Scientist: The residue that catches my eye is a proline, at the end of a Pro-Pro-Leu-Pro stretch in a target loop. The target is a ferric uptake regulation protein from Betaproteobacteria, and the binder is a 64-residue miniprotein.

Target: MEPLVAKPNLAGHLRACGVTPTQQRLIISEVLFDKRQHLSAEQILRKVAHRDASVSRATVYNTLNLFVDKKLIKALIINKSKVFYDTNVSNHHHVYNVDTGELVDVCADHVVISALPPLPSGIELEGADVVIRVRQAPVA

Starting binder: GLRFVARMLRYPKDDDEEPVYYEYSVPEDDDDYEANNRAFDNFLRKVKKEKKKGGSVIVNYYIE

Modelled complex:
């Protein structure tokens, strides 16, 4: 299976979004853009350390934040302990299983938002990203 | 129904420190817009304060 962004194209991919491709940023990009995926912060840290143990945790977090800011990836904060980074930046939704901890993409066409909740003052709607929370059904 | 939710997560610069987390949501039975807006302003003030501390800050909004 070929990577989402091939290794020779990673520097160009970063530059197209306004990110200078330092060596550490390229290593993190290899982990992220290997395929269309959701990776937890823990998974990213582990995979980056496997490639280059000299890349600090702070560097990884700062780079992920930069990539989110520049729209290379999306962050999905599920709760205090669970954050995913999504390399699919297209419009789509997610299903999160609270028992298994798995996150699955859902096509936007499969979810109909018929009404929106009240928004706070100073907030304008740009779009909607839905996280559907499910759990394992009881065994009948 | 669906709810508006805001979440903030800050990873401190020091790997020994715990992440900082704040959450705001609009109550499902929401008939007090002023109270809800004050709560959101308080969330935004917490975010601003955390951004001054350094590290990596993520702020996201959701409809759940």
């Amino acid at each position: 299976m070929e990577p989402l962004v091939a290794k020779p194209n990673l520097a160009g991919h970063l530059r197209a979004c306004g990110v200078t491709p330092t060596q550490q940023r390229l290593i993190i990009s290899e982990v992220l853009f290997d395929k269309r995926q959701h990776l937890s912060a823990e998974q990213i840290l582990r995979k980056v350390a496997h490639r280059d143990a000299s890349v600090s945790r702070a560097t990884v977090y700062n780079t992920l934040n930069l990539f989110v800011d520049k729209k290379l990836i999306k962050a999905l904060i599920i709760n205090k302990s669970k954050v995913f980074y999504d390399t699919n930046v297209s419009n789509h939704h997610h299903v999160y299983n609270v028992d298994t901890g798995e996150l699955v993409d859902v096509c936007a066409d499969h979810v109909v938002i018929s009404a929106l909740p009240p928004l706070p003052s100073g907030i304008e709607l740009e779009g909607a990203d839905v996280v559907i929370r499910v759990r394992q059904a009881p065994v009948a | 129904g669906l709810r508006f939710v805001a979440r903030m997560l800050r990873y401190p610069k020091d790997d020994d420190e715990e992440p900082v987390y704040y959450e705001y949501s609009v109550p499902e039975d929401d008939d007090d817009y002023e109270a809800n807006n004050r709560a959101f302003d308080n969330f935004l003030r917490k975010v601003k304060k955390e951004k001054k501390k350094g590290g990596s800050v993520i702020v996201n909004y959701y409809i759940e």

Colleague: That is the target's Pro120, and the site extends from its loop across several strands to nearby helices. All the structures and binding effects here come from prediction, not laboratory measurement.

Scientist: The first step pairs Y21R with E64P. The binder's Tyr21 rests on the target's Asn79 and Lys80, and its Glu64 forms a salt bridge with target Arg133. Does the variant match, exceed or fall short of the starting design?

Colleague: It falls far short in predicted binding, with no reliable placement on the target. Arginine may be repelled by Lys80, and proline suits strands poorly, but either swap could be responsible.

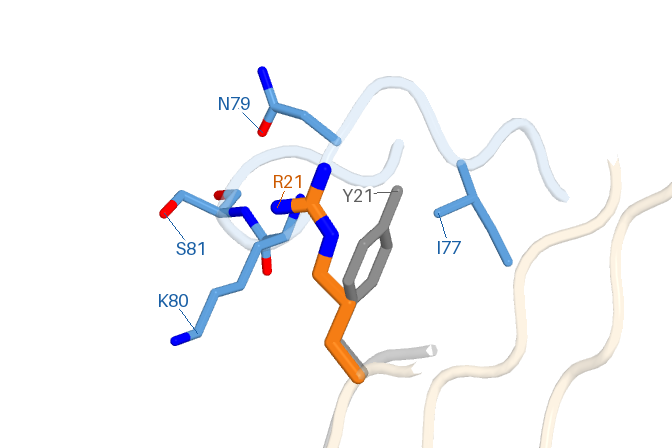
Y21R overlaid on the earlier pose near target Asn79 and Lys80, with the old side chain gray, the new one orange and target residues blue. Throughout, dashed lines are the polar contacts of just the one model drawn; the text goes by what most predictions agree on, which may be fewer bonds.

Scientist: Next come R7E and Y62N. Binder Arg7 and Tyr62 both lie against target Ile77 and hydrogen-bond to its backbone. Tyr62 also touches target Leu76, while Arg7 is near the like-charged target Arg133. Is binding tighter?

Colleague: No, it is predicted to be much weaker, with no dependable pose. Shortening both side chains probably uncovers Ile77, outweighing any relief of charge repulsion.

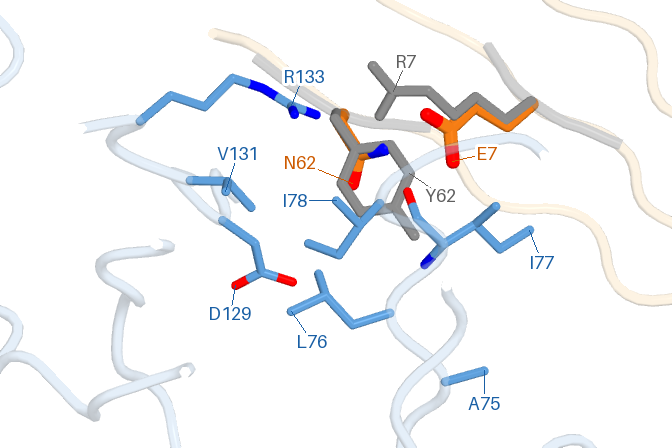
Y62N and R7E overlaid on the earlier pose near target Leu76, Ile77 and Arg133.

Scientist: Binder Asn60, in the third strand, hydrogen-bonds to the backbone of target Ala75. Does N60D improve binding?

Colleague: No, it is roughly neutral in the prediction. That bond goes and the new charge sits near target Asp129, but binder Ile63 gains a backbone hydrogen bond with target Val131, which may compensate.

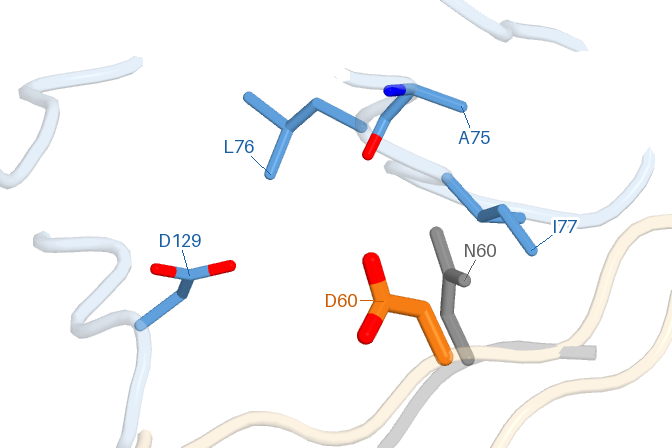
N60D beside target Ala75 and Asp129.

Scientist: Phe40, on the binder's helix, covers target Pro120 and Ile123. Is binding better after F40L, or not?

Colleague: Not better; the prediction is about unchanged. Leucine keeps Pro120 but loses Ile123, and neighboring contacts shuffle. A smaller hydrophobic side chain seems adequate here.

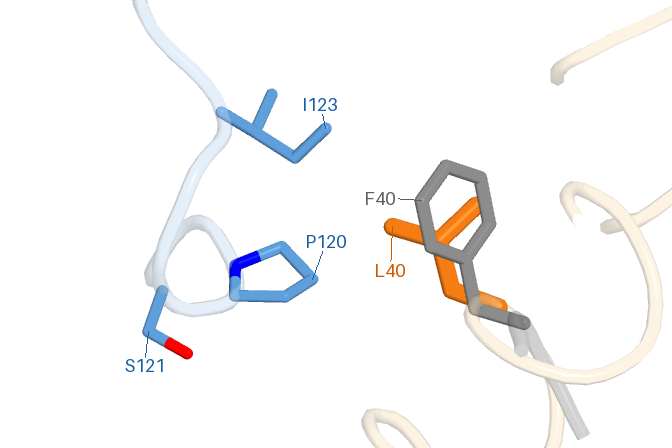
F40L beside target Pro120 and Ile123.

Scientist: Now D15E, Y22F, F40Y and S56Y, with Phe40 still on Pro120 and Ile123. Binder Asp15 touches target Arg57, binder Tyr22 has no steady partner, and binder Ser56 meets target Tyr61 and Asn65, bonding to the Tyr61 backbone. Is the interaction likely to be reinforced?

Colleague: No, it is likely undermined, and the model finds no convincing pose. Tyrosine could be too bulky for the serine's place against the target helix, though the swaps aren't separated.

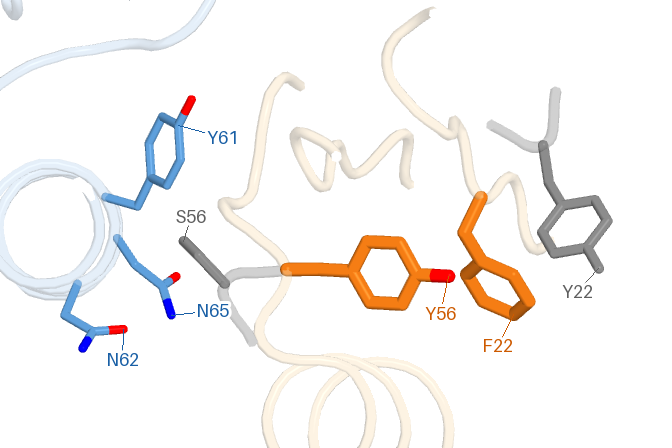
S56Y and Y22F, with target Tyr61, Asn62 and Asn65.

Scientist: Take D15E alone, in the binder loop touching target Arg57. Might it be expected to bind more poorly?

Colleague: No, binding should be similar. The longer glutamate reaches the backbones of target Arg57 and Ala58 with hydrogen bonds, for no predicted benefit. It probably wasn't the main trouble in the previous step.

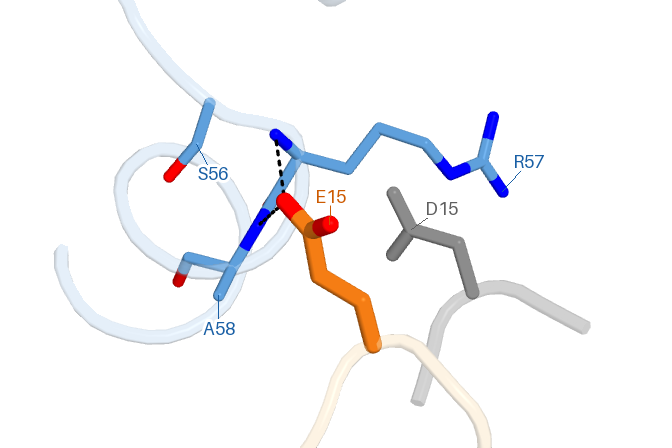
D15E beside target Arg57 and Ala58.

Scientist: What about N60S, replacing the asparagine bonded to the backbone of target Ala75? How does it compare with the starting design?

Colleague: It exceeds it in predicted binding, so Ser60 is carried forward. Serine only grazes target Ala75 and Ile77, but binder Tyr62 gains contact with target Val131, and binder Glu28 with target Pro117. A smaller residue may let the strand settle. The Ile63 backbone bond to Val131 also appears, though it did so in neutral steps too.

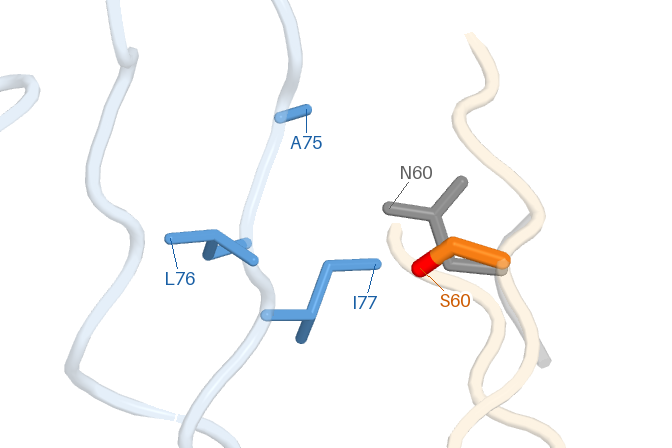
N60S beside target Ala75, Leu76 and Ile77.

Scientist: Then Y21W and Y24W. Binder Tyr21 lies on target Asn79 and Lys80, and binder Tyr24 on target Pro120. Does this bind more tightly than the best design so far?

Colleague: No, predicted binding is weaker. Trp24 keeps Pro120, while Trp21 keeps Lys80 but loses Asn79. The larger rings find no new partners and may fit less well.

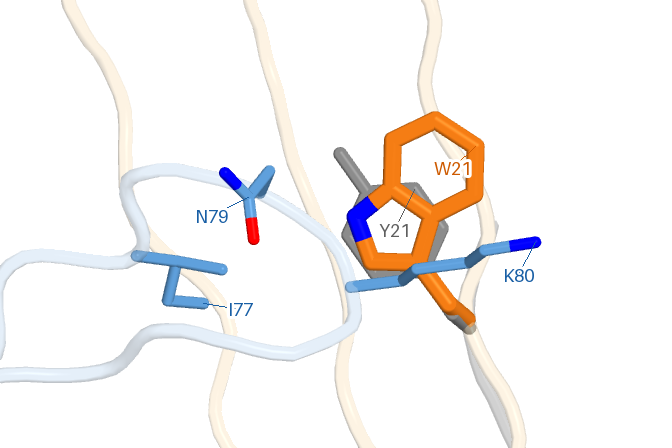
Y21W beside target Asn79 and Lys80.

Scientist: Consider D30H, F40N, S56L and E64F. Binder Asp30 brushes target Pro118, Phe40 covers the target's Pro120 and Ile123, and Glu64 pairs with its Arg133. Binder Ser56 touches target Asn65 and hydrogen-bonds with Tyr61 and Asn62. Do these improve binding?

Colleague: No, they make predicted binding far worse, leaving no trustworthy pose. A polar residue lands on a hydrophobic patch while hydrophobic ones replace polar contacts, and any of these mismatches could matter.

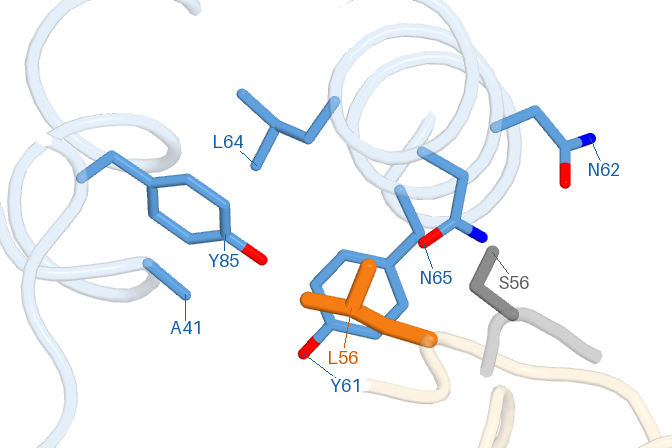
S56L beside target Tyr61, Asn62 and Asn65.

Scientist: Binder Tyr11 leans on target Tyr61, and binder Ile58 on target Ile77 and Tyr85. Is binding better after Y11H with I58L?

Colleague: Better, yes, by prediction, and both are kept. His11 holds on to Tyr61 and adds a hydrogen bond to Tyr85. Leu58 touches the target's Asn65, Ala75 and Tyr85, while binder Leu9 picks up target Ile77 and Lys80. The fit around Tyr85 may be closer, but the credit belongs to the pair.

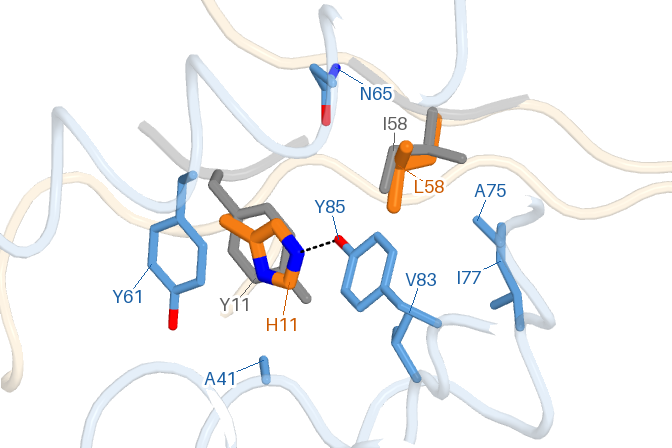
I58L and Y11H among target Tyr61, Asn65, Ala75 and Tyr85.

Scientist: Are Y24F and E64S likely to reinforce the interaction? The binder's Tyr24 sits on target Pro120, and its Glu64 pairs with target Arg133.

Colleague: No, it is likely left as is, and neither is adopted here. Phe24 still covers Pro120. Ser64 hydrogen-bonds to Arg133 and the backbone of target Val131, perhaps offsetting the lost salt bridge.

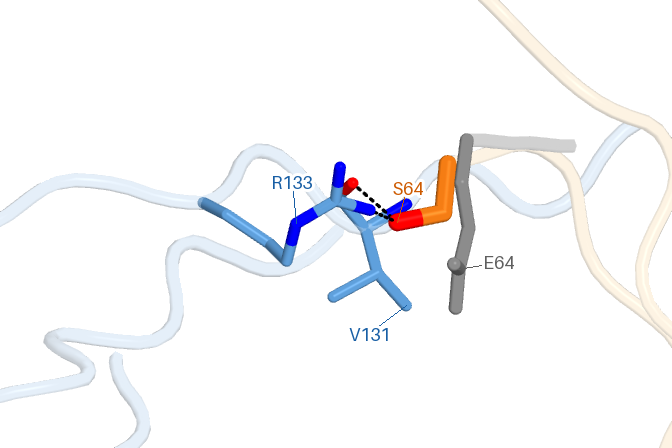
E64S beside target Val131 and Arg133.

Scientist: Next are R7M, Y21S, S56L and I63M. Binder Arg7 holds target Ile77, Tyr21 meets the target's Asn79 and Lys80, and Ser56 its Asn62 and Asn65. Binder Ile63 touches target Leu116 and Pro117, pairing through its backbone with Asp129 and Val131. Would you expect poorer binding?

Colleague: Yes, much poorer binding is expected, with no settled pose. Several separate footholds change at once, so I can't single one out.

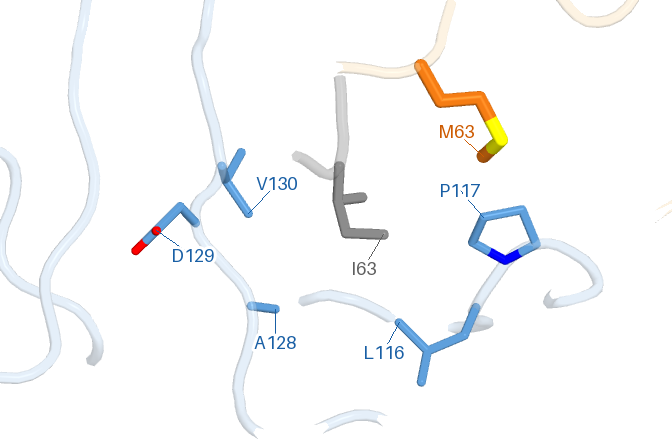
I63M overlaid on the earlier pose near target Leu116, Pro117 and Val130.

Scientist: Try Y24R, L58I, Y61W and I63K. Binder Tyr24 covers target Pro120, and Leu58 meets the target's Asn65, Ala75 and Tyr85. The binder's own Tyr61 skims target Asp129, and its Ile63 lies on target Leu116 and Pro117. Does this hold up against the best design so far?

Colleague: It falls far short in the prediction, and its placement is uncertain. Putting charges at 24 and 63, both against hydrophobic surface, is a plausible cause.

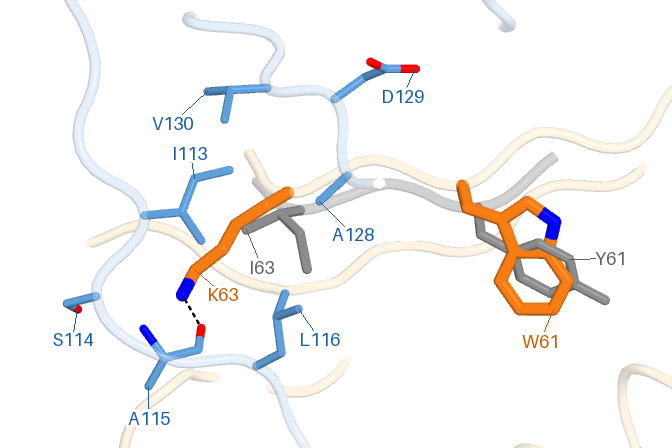
I63K and Y61W near target Ile113, Leu116, Asp129 and Val130.

Scientist: Does E64S alone, replacing the glutamate paired with target Arg133, bind more tightly?

Colleague: No, predicted binding is far weaker, without a reliable pose. Losing the salt bridge may matter, yet the same swap was tolerated alongside Y24F. The contacts don't explain the difference.

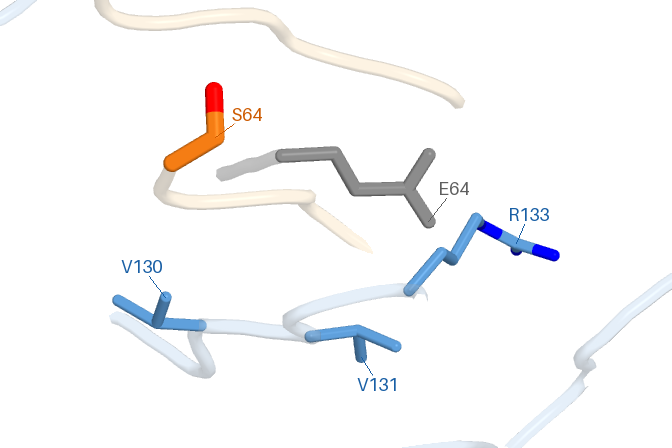
E64S overlaid on the earlier pose near target Val131 and Arg133.

Scientist: Now Y24F, P27G, I63L and E64S. Binder Pro27 has no steady contact. The binder's Tyr24, Ile63 and Glu64 still meet the target's Pro120, its Leu116 and Pro117, and its Arg133, respectively. Does the combination improve binding?

Colleague: Yes, in the prediction, and all four are carried forward. Leu63 touches target Ile113, Pro117 and Val130 and keeps its backbone pairing. Phe24 stays on Pro120, Gly27 lightly brushes the target's Pro117 and Pro118, and Ser64 bonds to its Val131 backbone. Binder Glu18 also gains a salt bridge with target Lys80. Since Y24F with E64S was neutral, I63L, P27G or both probably tip the balance.

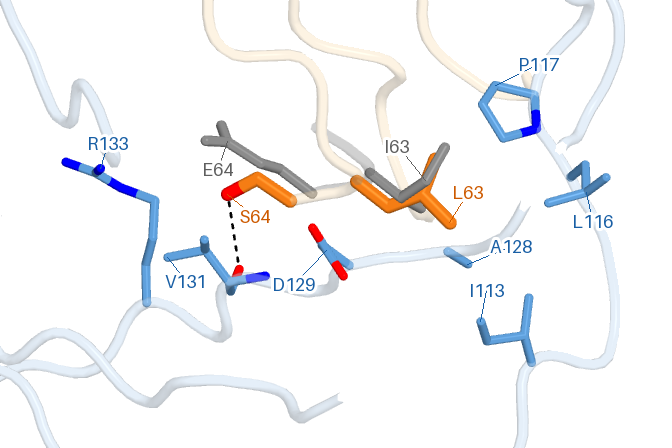
I63L and E64S near target Ile113, Pro117, Val131 and Arg133.

Scientist: Binder Phe24 rests on target Pro120, and binder Leu63 on target Ile113, Pro117 and Val130. Is binding better after F24D with L63T?

Colleague: It is predicted to be far worse, with no credible pose. Both swaps put smaller, polar groups against hydrophobic surface, which probably sacrifices packing.

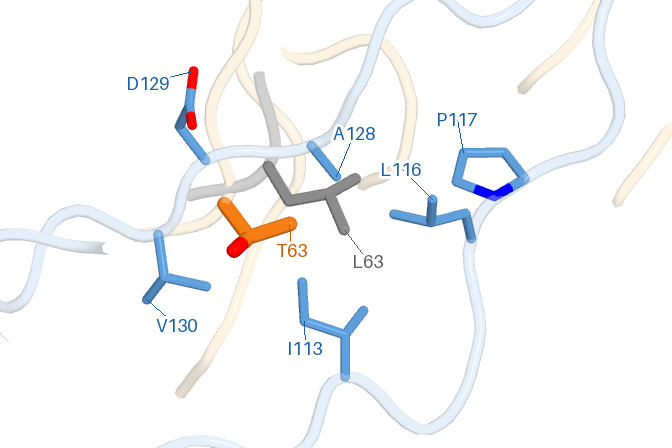
L63T near target Ile113, Pro117 and Val130.

Scientist: Binder Phe40 covers target Pro120 and Ile123, and binder Ser60 now hydrogen-bonds to the backbones of target Ala75 and Ile77. Are F40Y and S60A likely to reinforce the interaction?

Colleague: No, they likely undermine it. Ala60 touches Ile77 but loses the hydrogen bonds, and Tyr40 keeps only Pro120. Leucine at 40 lost Ile123 without a predicted penalty, so I suspect the hydroxyl removed at 60 or the one added at 40.

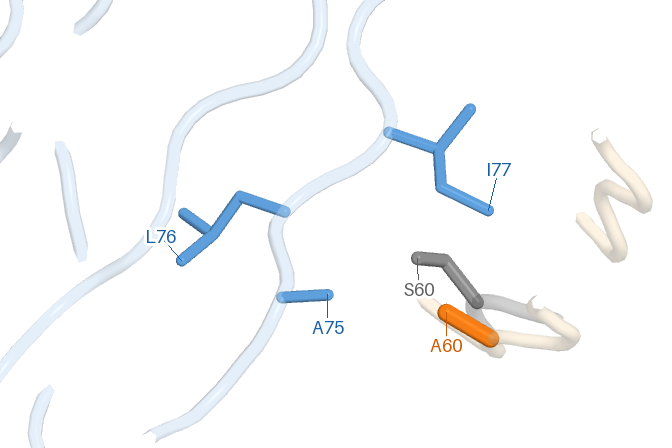
S60A beside target Ala75, Leu76 and Ile77.

Scientist: Take F4V, H11Y, G27D and E28F. Binder Phe4 covers target Leu119, Pro120 and Ile123, and His11 meets the target's Tyr61 and Tyr85. Binder Gly27 grazes target Pro117 and Pro118, and Glu28 touches that Pro117. Might binding be poorer?

Colleague: Yes, far poorer binding is expected, and no pose is convincing. Shrinking Phe4 or losing the histidine's hydrogen bond could contribute, though neither is isolated.

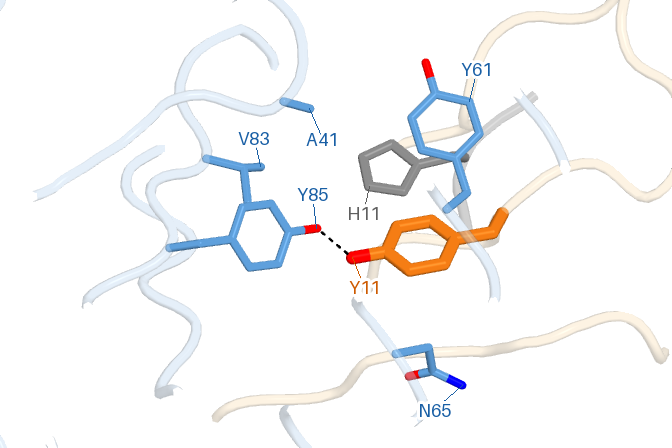
H11Y near target Tyr61 and Tyr85.

Scientist: Which design comes out best overall?

Colleague: The one carrying Y11H, Y24F, P27G, I58L, N60S, I63L and E64S. Its predicted binding is far better than the starting design's, and its interface is modelled with confidence.

Final binder: GLRFVARMLRHPKDDDEEPVYYEFSVGEDDDDYEANNRAFDNFLRKVKKEKKKGGSVLVSYYLS

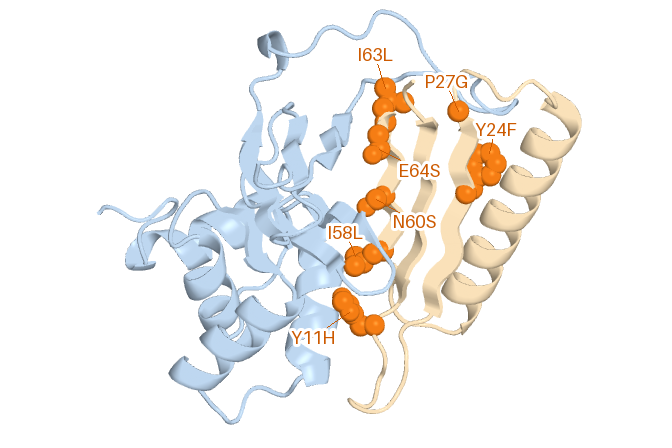
The final complex, with the target pale blue, the binder pale orange and side chains that differ from the start as orange spheres.

Scientist: So what does this target want from a binder?

Colleague: The predictions favor hydrophobic cover for its proline-rich loop, with binder Phe4, Phe24 and Phe40 around target Pro120, although leucine also serves at 40. They favor a binder strand pairing with target Asp129 and Val131, with Leu63 packed against target Ile113, Pro117 and Val130.

Around target Ile77, the favored binder has a long Arg7, an aromatic Tyr62 and a small, hydrogen-bonding Ser60. Its His11 and Leu58 work as a pair at target Tyr85, its Tyr21 rests on target Lys80, and acidic residues at 15 and 18 face target Arg57 and Lys80.

The predictions disfavor charged or small polar residues at binder positions 24, 40 and 63, bulk at 56, and tryptophans at 21 and 24, though all that evidence comes from combined swaps. At 64 they favor keeping glutamate unless serine comes with companion swaps like those in the final design.